# Reading a nanobody interface, replacement by replacement

The target is a lipocalin-like domain-containing protein from Pseudomonadota.

Target sequence: MVSSPWVGRWQGPEGTYLEITGGPGTYSVTVQNLDGPRSFNAKAGTDTLVFERDGVLETIHAGSGPETGMKWLADKRDCLIVKTGEGYCRD

Starting nanobody, numbered sequentially rather than by an antibody scheme: EVQLVESGGGLVQAGGSLRLSCAASGSISDFLAVGWYRQAPGKQRVVVASIWNDDELTYSNSVKGRFTISRDNAKNTVYLQMNSLKPEDTAVYYCWLIDLSGRIYWGQGTQVTVSS

In silico complex, binder last:
């Protein structure tokens, strides 16, 4: 399981963040976006966390800032990506 | 690669029951989750029921108490028992599976039509 190193807060642009707590195997994922913070139960795969948001299965994977598709993160190297346009970094 | 084949759909009167089956090709020793989506005409595909790899079951609020997801690991088959069907349950139902890498597979779907 690779998700334990992901525990903690990851920063997005303009005050957004992704916070991961718990584990091993089952995590709580908190996403702070325009509608305030929302929390989800997530399960860990080999290289991913998966949770359900609004009837949609969302997957989180590690990647670089450019892989987020977000110019504000383009110089970052250590990021978690939910989808293009939704990424959070630590460096 | 996993292939999924759904069956058991059809036309049923409101208040009736159907049981959907989903056969998975090949042996799946490890998965993160399996379940069912549905997609009604003109709407987004939404999750209706899930079995997670720790055997946790989750249901959408619209089907709780009426639908039951189950599986038979020896047969690589997932089931959705649908009771007390309503016209709003009319949709194409898709079986899905998420492997440990987070890749999602789904089948061709099976049509369920609930008449009043």
């Amino acid at each position: 399981m690779v998700s334990s190193p992901w525990v903690g807060r990851w920063q997005g642009p303009e005050g957004t963040y992704l916070e991961i707590t718990g584990g091993p195997g089952t995590y709580s994922v908190t996403v702070q976006n325009l509608d305030g913070p929302r929390s989800f139960n997530a399960k860990a795969g080999t290289d991913t966390l998966v949770f359900e948001r609004d009837g949609v299965l969302e997957t989180i994977h590690a990647g670089s800032g450019p892989e987020t598709g977000m110019k504000w993160l383009a110089d970052k190297r250590d990021c978690l990506i939910v989808k293009t346009g939704e990424g959070y970094c630590r460096d | 690669e996993v292939q999924l084949v759904e069956s058991g759909g059809g036309l049923v009167q409101a208040g009736g029951s159907l049981r959907l089956s989903c056969a998975a090709s090949g042996s799946i020793s490890d998965f993160l989750a399996v379940g069912w989506y549905r997609q009604a005409p003109g709407k987004q595909r939404v999750v209706v029921a899930s079995i997670w790899n720790d055997d946790e079951l989750t249901y959408s609020n619209s089907v709780k108490g009426r639908f039951t997801i189950s599986r038979d690991n020896a047969k690589n088959t997932v089931y959705l028992q649908m009771n007390s069907l309503k016209p709003e349950d009319t949709a194409v139902y898709y079986c899905w599976l998420i492997d440990l890498s987070g890749r999602i597979y789904w089948g061709q779907g099976t049509q369920v039509t609930v008449s009043s």

Every structure and outcome here is a computed prediction, and none is a measurement.

## 1. L32Q

Is the L32Q variant predicted to bind better than the starting design, worse, or the same? Much worse. The binder's Leu32, in CDR1, rests against the target's Lys43, Gly45 and Val50. With glutamine there, no reliable complex emerges. A polar amide probably suits this largely nonpolar patch poorly.

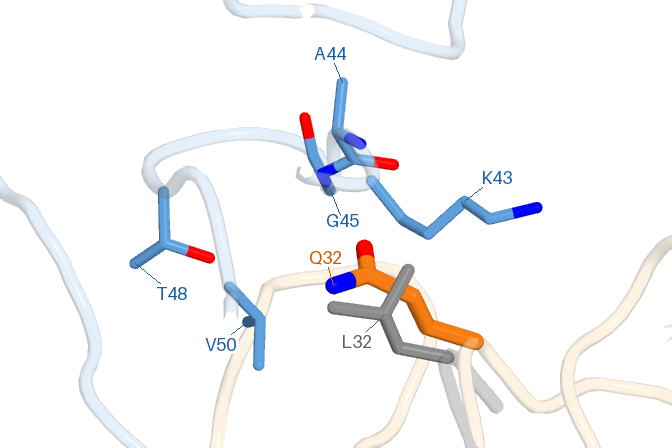
L32Q beside target Lys43, Gly45 and Val50, with the old side chain gray, the new one orange and target residues blue. In every panel, a dashed line is a polar contact in that particular model; the text follows the consensus of the predictions, so the two can differ.

## 2. L32F

Would you estimate that L32F strengthens, weakens or preserves binding? It weakens it greatly, by this estimate. Phenylalanine keeps the position hydrophobic, yet the binder finds no dependable placement. A rigid ring may not fit where the branched leucine does.

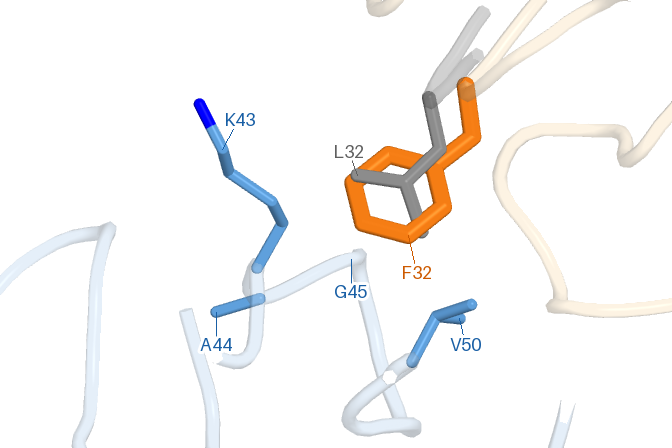
L32F beside target Lys43, Gly45 and Val50.

## 3. L32W

Suppose your budget covers only variants predicted to improve binding. Does L32W qualify? It doesn't; predicted binding falls sharply. Tryptophan is bulkier still, and the docking is again uncertain, which suggests limited room beside the target's Val50. The starting design remains the incumbent, the best so far.

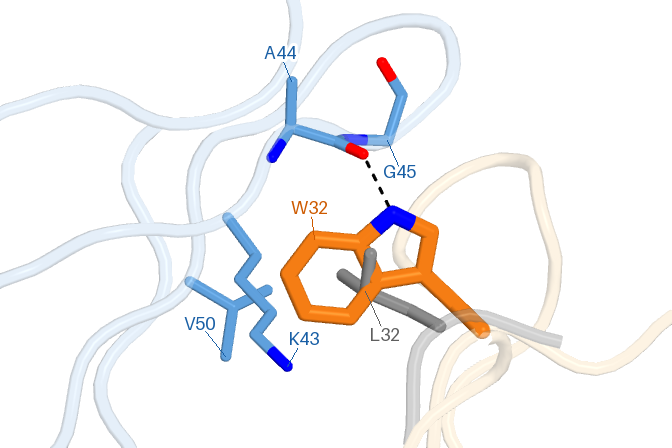
L32W beside target Lys43, Gly45 and Val50.

## 4. S101Y

Is S101Y predicted to be better than the incumbent, worse, or the same? Much better. The binder's Ser101, in CDR3, only grazes target Thr48. Tyrosine lies against Thr46 in the same target loop and gains a backbone hydrogen bond to target His61.

The broad ring plausibly covers surface that serine cannot reach. Although binder Tyr37 and Ile98 lose contact with target Leu57, this variant becomes the incumbent.

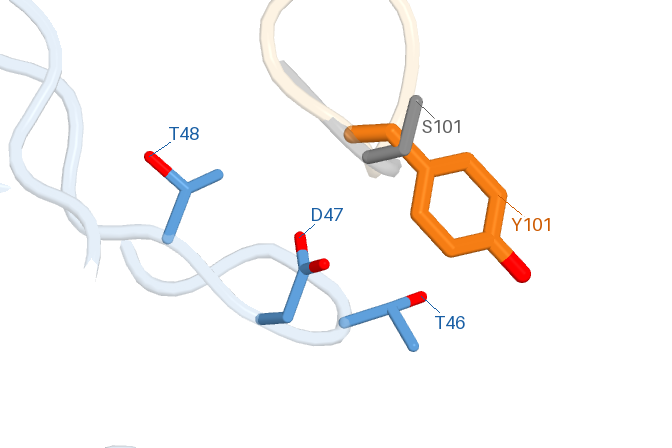
S101Y beside target Thr46, Asp47 and Thr48.

## 5. L32A

What is your estimate for L32A: stronger, weaker or unchanged binding? Far weaker, as modelled. In the incumbent, binder Leu32 touches target Ala44 and Val50, while alanine yields no convincing complex. Smaller, larger and polar replacements have all fared badly, so the site seems to need both leucine's size and its nonpolar character.

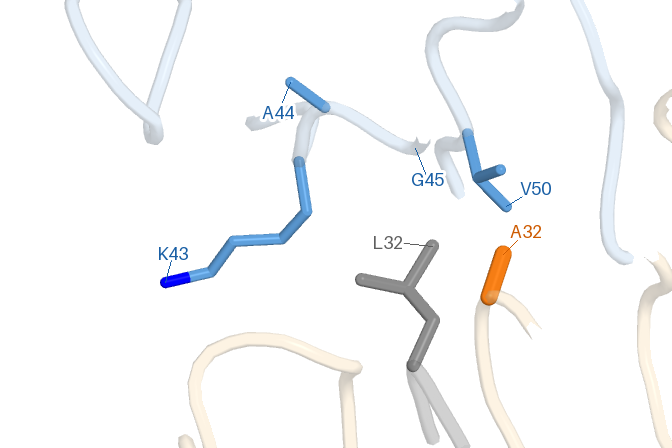
L32A beside target Lys43, Ala44 and Val50.

## 6. W52E

If only predicted gains are worth paying for, does W52E qualify? No; computed binding drops steeply. The binder's Trp52, in CDR2, leans on target Lys43 and Val50. Glutamate might seem a natural partner for lysine, but no trustworthy arrangement results. It probably sacrifices nonpolar cover while crowding the binder's acidic Asp54 and Glu56, which pair with that lysine from the start.

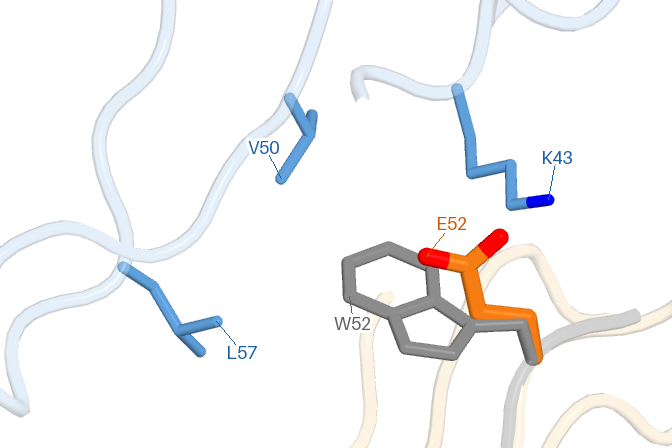
W52E, laid onto the earlier design's pose, beside target Lys43, Val50 and Leu57.

## 7. W96G

Should W96G come out better, worse or level in predicted binding? Far worse. The binder's Trp96, at the base of CDR3, presses against target Leu57, whereas glycine makes no lasting contact. Binder Val47 also loses Leu57, though Ile98 regains it. Removing the ring likely leaves a hydrophobic gap and may loosen CDR3.

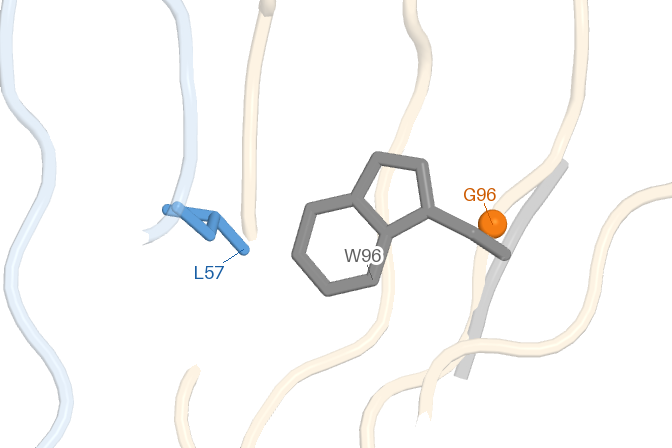
W96G beside target Leu57.

## 8. G102S

By your best estimate, does G102S strengthen, weaken or preserve binding? It weakens it substantially, in the prediction. Binder Gly102, in CDR3, just brushes target Thr48 and Thr59. Serine touches and hydrogen-bonds to Thr48, and binder Leu100 adds a backbone hydrogen bond to target Thr46.

However, binder Tyr101 loses its bond to target His61, and binder Ile104 leaves target Leu57. Glycine may permit a loop shape worth more than the new bonds.

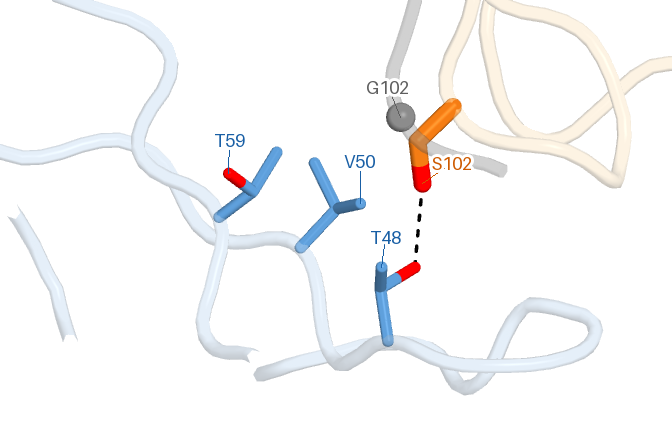
G102S beside target Thr48, Val50 and Thr59.

## 9. T58H/I104L

On a budget reserved for improvements, does T58H/I104L qualify? It doesn't; expected binding goes far down. Binder Thr58, in CDR2, scarcely meets target Glu52, while Ile104, in CDR3, sits against target Leu57. The double variant has no credible docked structure. Histidine adds bulk and leucine moves a branch point, but neither can be blamed individually.

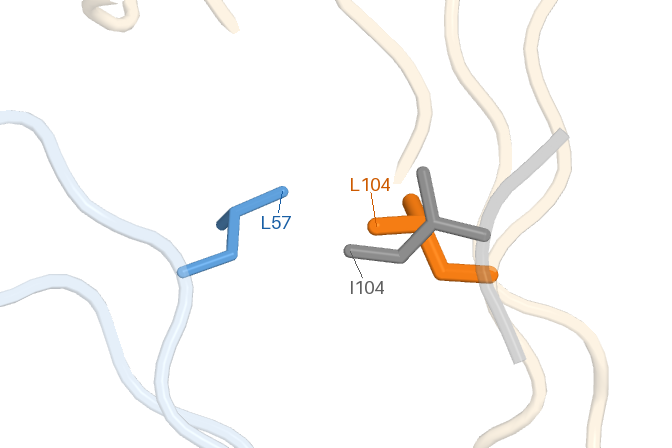
The I104L replacement beside target Leu57.

## 10. L100Q

Is L100Q predicted to bind better than the incumbent, worse, or the same? Much worse. Binder Leu100, in CDR3, shares a backbone-to-backbone hydrogen bond with target Thr46. Glutamine keeps it and adds another backbone bond to Thr46.

Elsewhere, binder Ile98 gains target Leu57, binder Tyr101 trades its bond to target His61 for one to Thr48, and binder Leu32 loses target Val50. The polar side chain may shift the binder away from more valuable contacts.

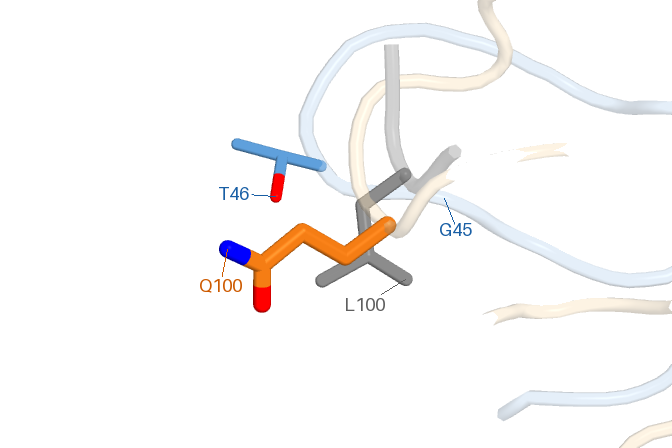
L100Q beside target Gly45 and Thr46.

## 11. Y101F

Would you expect Y101F to strengthen, weaken or preserve binding? It preserves it, by this estimate. Like tyrosine, the binder's phenylalanine lies against target Thr46 and has the backbone hydrogen bond to His61. The ring therefore appears to matter and the hydroxyl does not. With no clear gain, the incumbent keeps Tyr101.

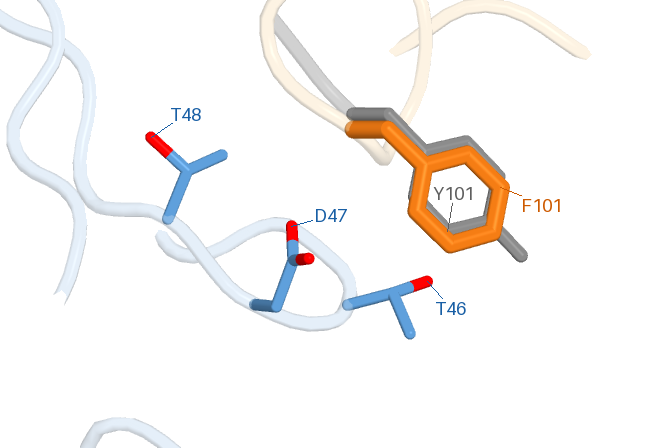
Y101F beside target Thr46, Asp47 and Thr48.

## 12. W52F

Does W52F earn a place in a budget for predicted gains? It doesn't; modelled binding falls a long way. The binder's Trp52 reaches target Lys43 and Val50, but phenylalanine reaches only Lys43. Binder Leu32 gains target Gly45, and Ile98 takes over from Ile104 against target Leu57. In this design, the smaller ring may leave too little nonpolar contact.

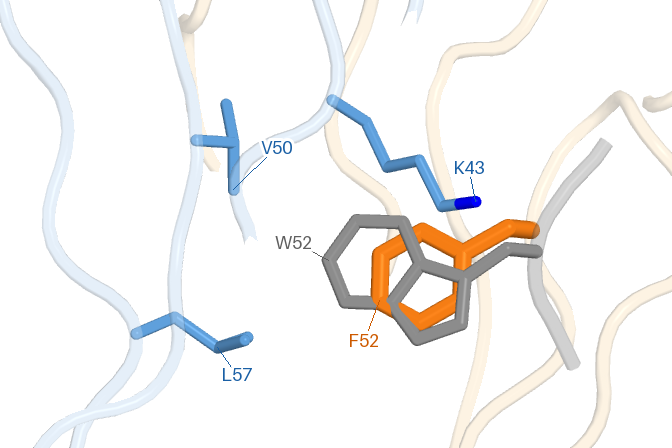
W52F beside target Lys43, Val50 and Leu57.

## 13. L100M

Is L100M better, worse or the same for predicted binding? Better. The binder's methionine retains the backbone pairing with target Thr46 and also settles against Gly45. Flexible like glutamine but nonpolar like leucine, it plausibly follows the exposed backbone of this loop more closely. The variant becomes the incumbent.

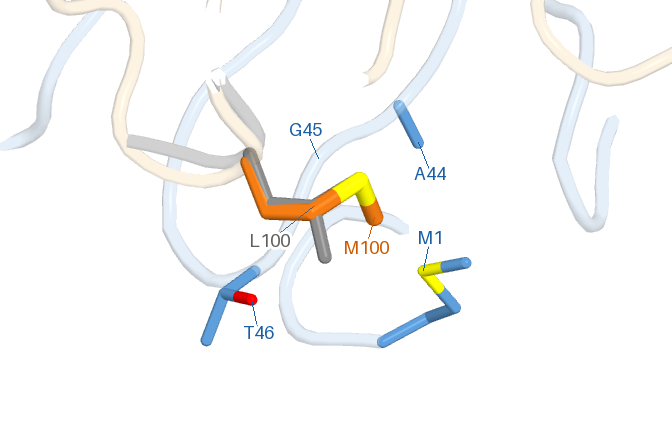
L100M beside target Ala44, Gly45 and Thr46.

## 14. A33G/E56D

What do you estimate for A33G/E56D: is binding strengthened, weakened or preserved? Strengthened, by this estimate. Binder position 33, in CDR1, makes no sustained target contact as alanine or glycine. In CDR2, Asp56 keeps glutamate's salt bridge to target Lys43 and now also nestles against it. Binder Leu32 gains target Lys43 and Gly45, and binder Trp52 gains target Leu57.

The shorter acid might draw the surfaces together, or glycine might let CDR1 adjust; their contributions cannot be separated. Both replacements enter the incumbent.

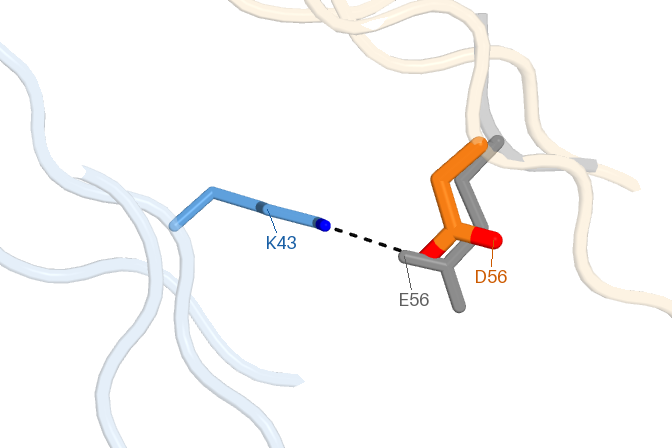
The E56D replacement beside target Lys43.

## 15. W52F

With funds only for improvements, does W52F qualify on this incumbent? It doesn't; predicted binding is flat. Binder Trp52 now spans target Lys43, Val50 and Leu57. Phenylalanine keeps only Lys43, which binder Leu32 stops touching.

These losses do not explain why a replacement that was so costly before is now tolerated. Perhaps L100M and A33G/E56D supply enough support elsewhere. The incumbent retains Trp52.

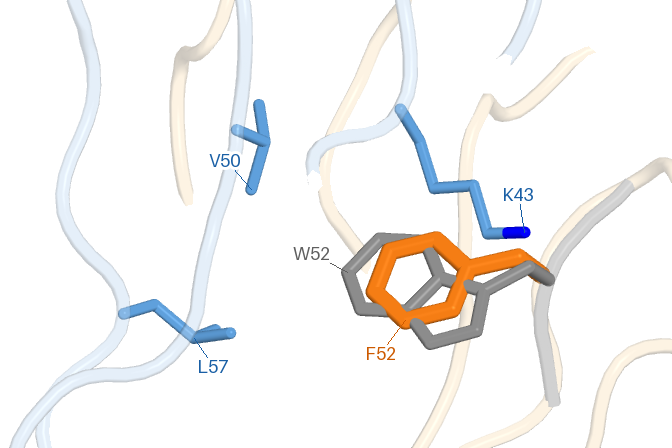
W52F beside target Lys43, Val50 and Leu57.

## 16. F31Y/W52F

Is F31Y/W52F predicted to bind better than the incumbent, worse, or the same? About the same. Binder position 31, in CDR1, has no persistent target contact with either ring. Phe52 holds target Lys43 and Val50 but not Leu57. Binder Leu32 loses target Lys43 and Gly45, and binder Asp54 loses a hydrogen bond to target Thr26.

The contacts do not account for the level result. Since W52F alone is also level, F31Y seems to add little, and the incumbent stands.

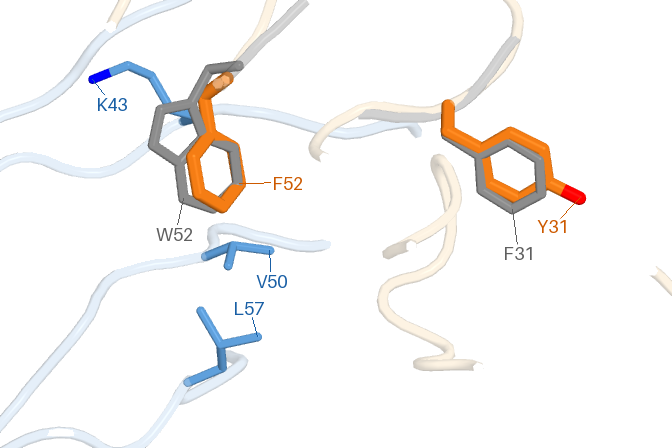
F31Y/W52F, with target Lys43, Val50 and Leu57.

## The resulting design

The best design overall carries A33G/E56D/L100M/S101Y. Its interface is modelled with confidence, and its predicted binding is far better than that of the start.

Final sequence: EVQLVESGGGLVQAGGSLRLSCAASGSISDFLGVGWYRQAPGKQRVVVASIWNDDDLTYSNSVKGRFTISRDNAKNTVYLQMNSLKPEDTAVYYCWLIDMYGRIYWGQGTQVTVSS

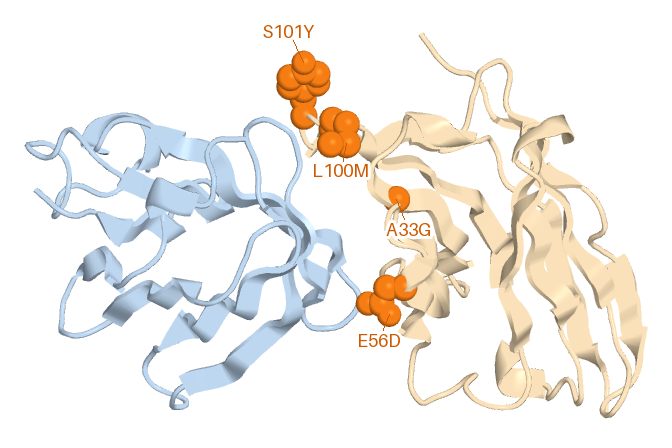
The final complex, with the target pale blue, the binder pale orange and side chains that differ from the start as orange spheres.

## What this target wants from a binder

The predictions favor nonpolar cover over the target's strand residues Val50 and Leu57. Binder Leu32, Trp52 and Ile98 meet Val50, while Val47, Trp52, Trp96 and Ile104 meet Leu57. Framework Val47 also pairs its backbone with target Gly55. Leucine is the preferred residue at binder position 32, and tryptophan the safer ring at 52, where phenylalanine is tolerated only in the later design.

Target Lys43 is matched by acids at binder positions 54 and 56, both aspartates in the final design. Along the target's Gly45–Thr46 loop, the predictions favor methionine at binder position 100, an aromatic ring at 101 and glycine at 102, with backbone hydrogen bonds to target Thr46 and His61.

They disfavor resizing binder Leu32, stripping away Trp96, making T58H/I104L together, and putting polar side chains at 32, 52 or 100. An added hydrogen bond is no assurance of better predicted binding when established contacts are lost along with it.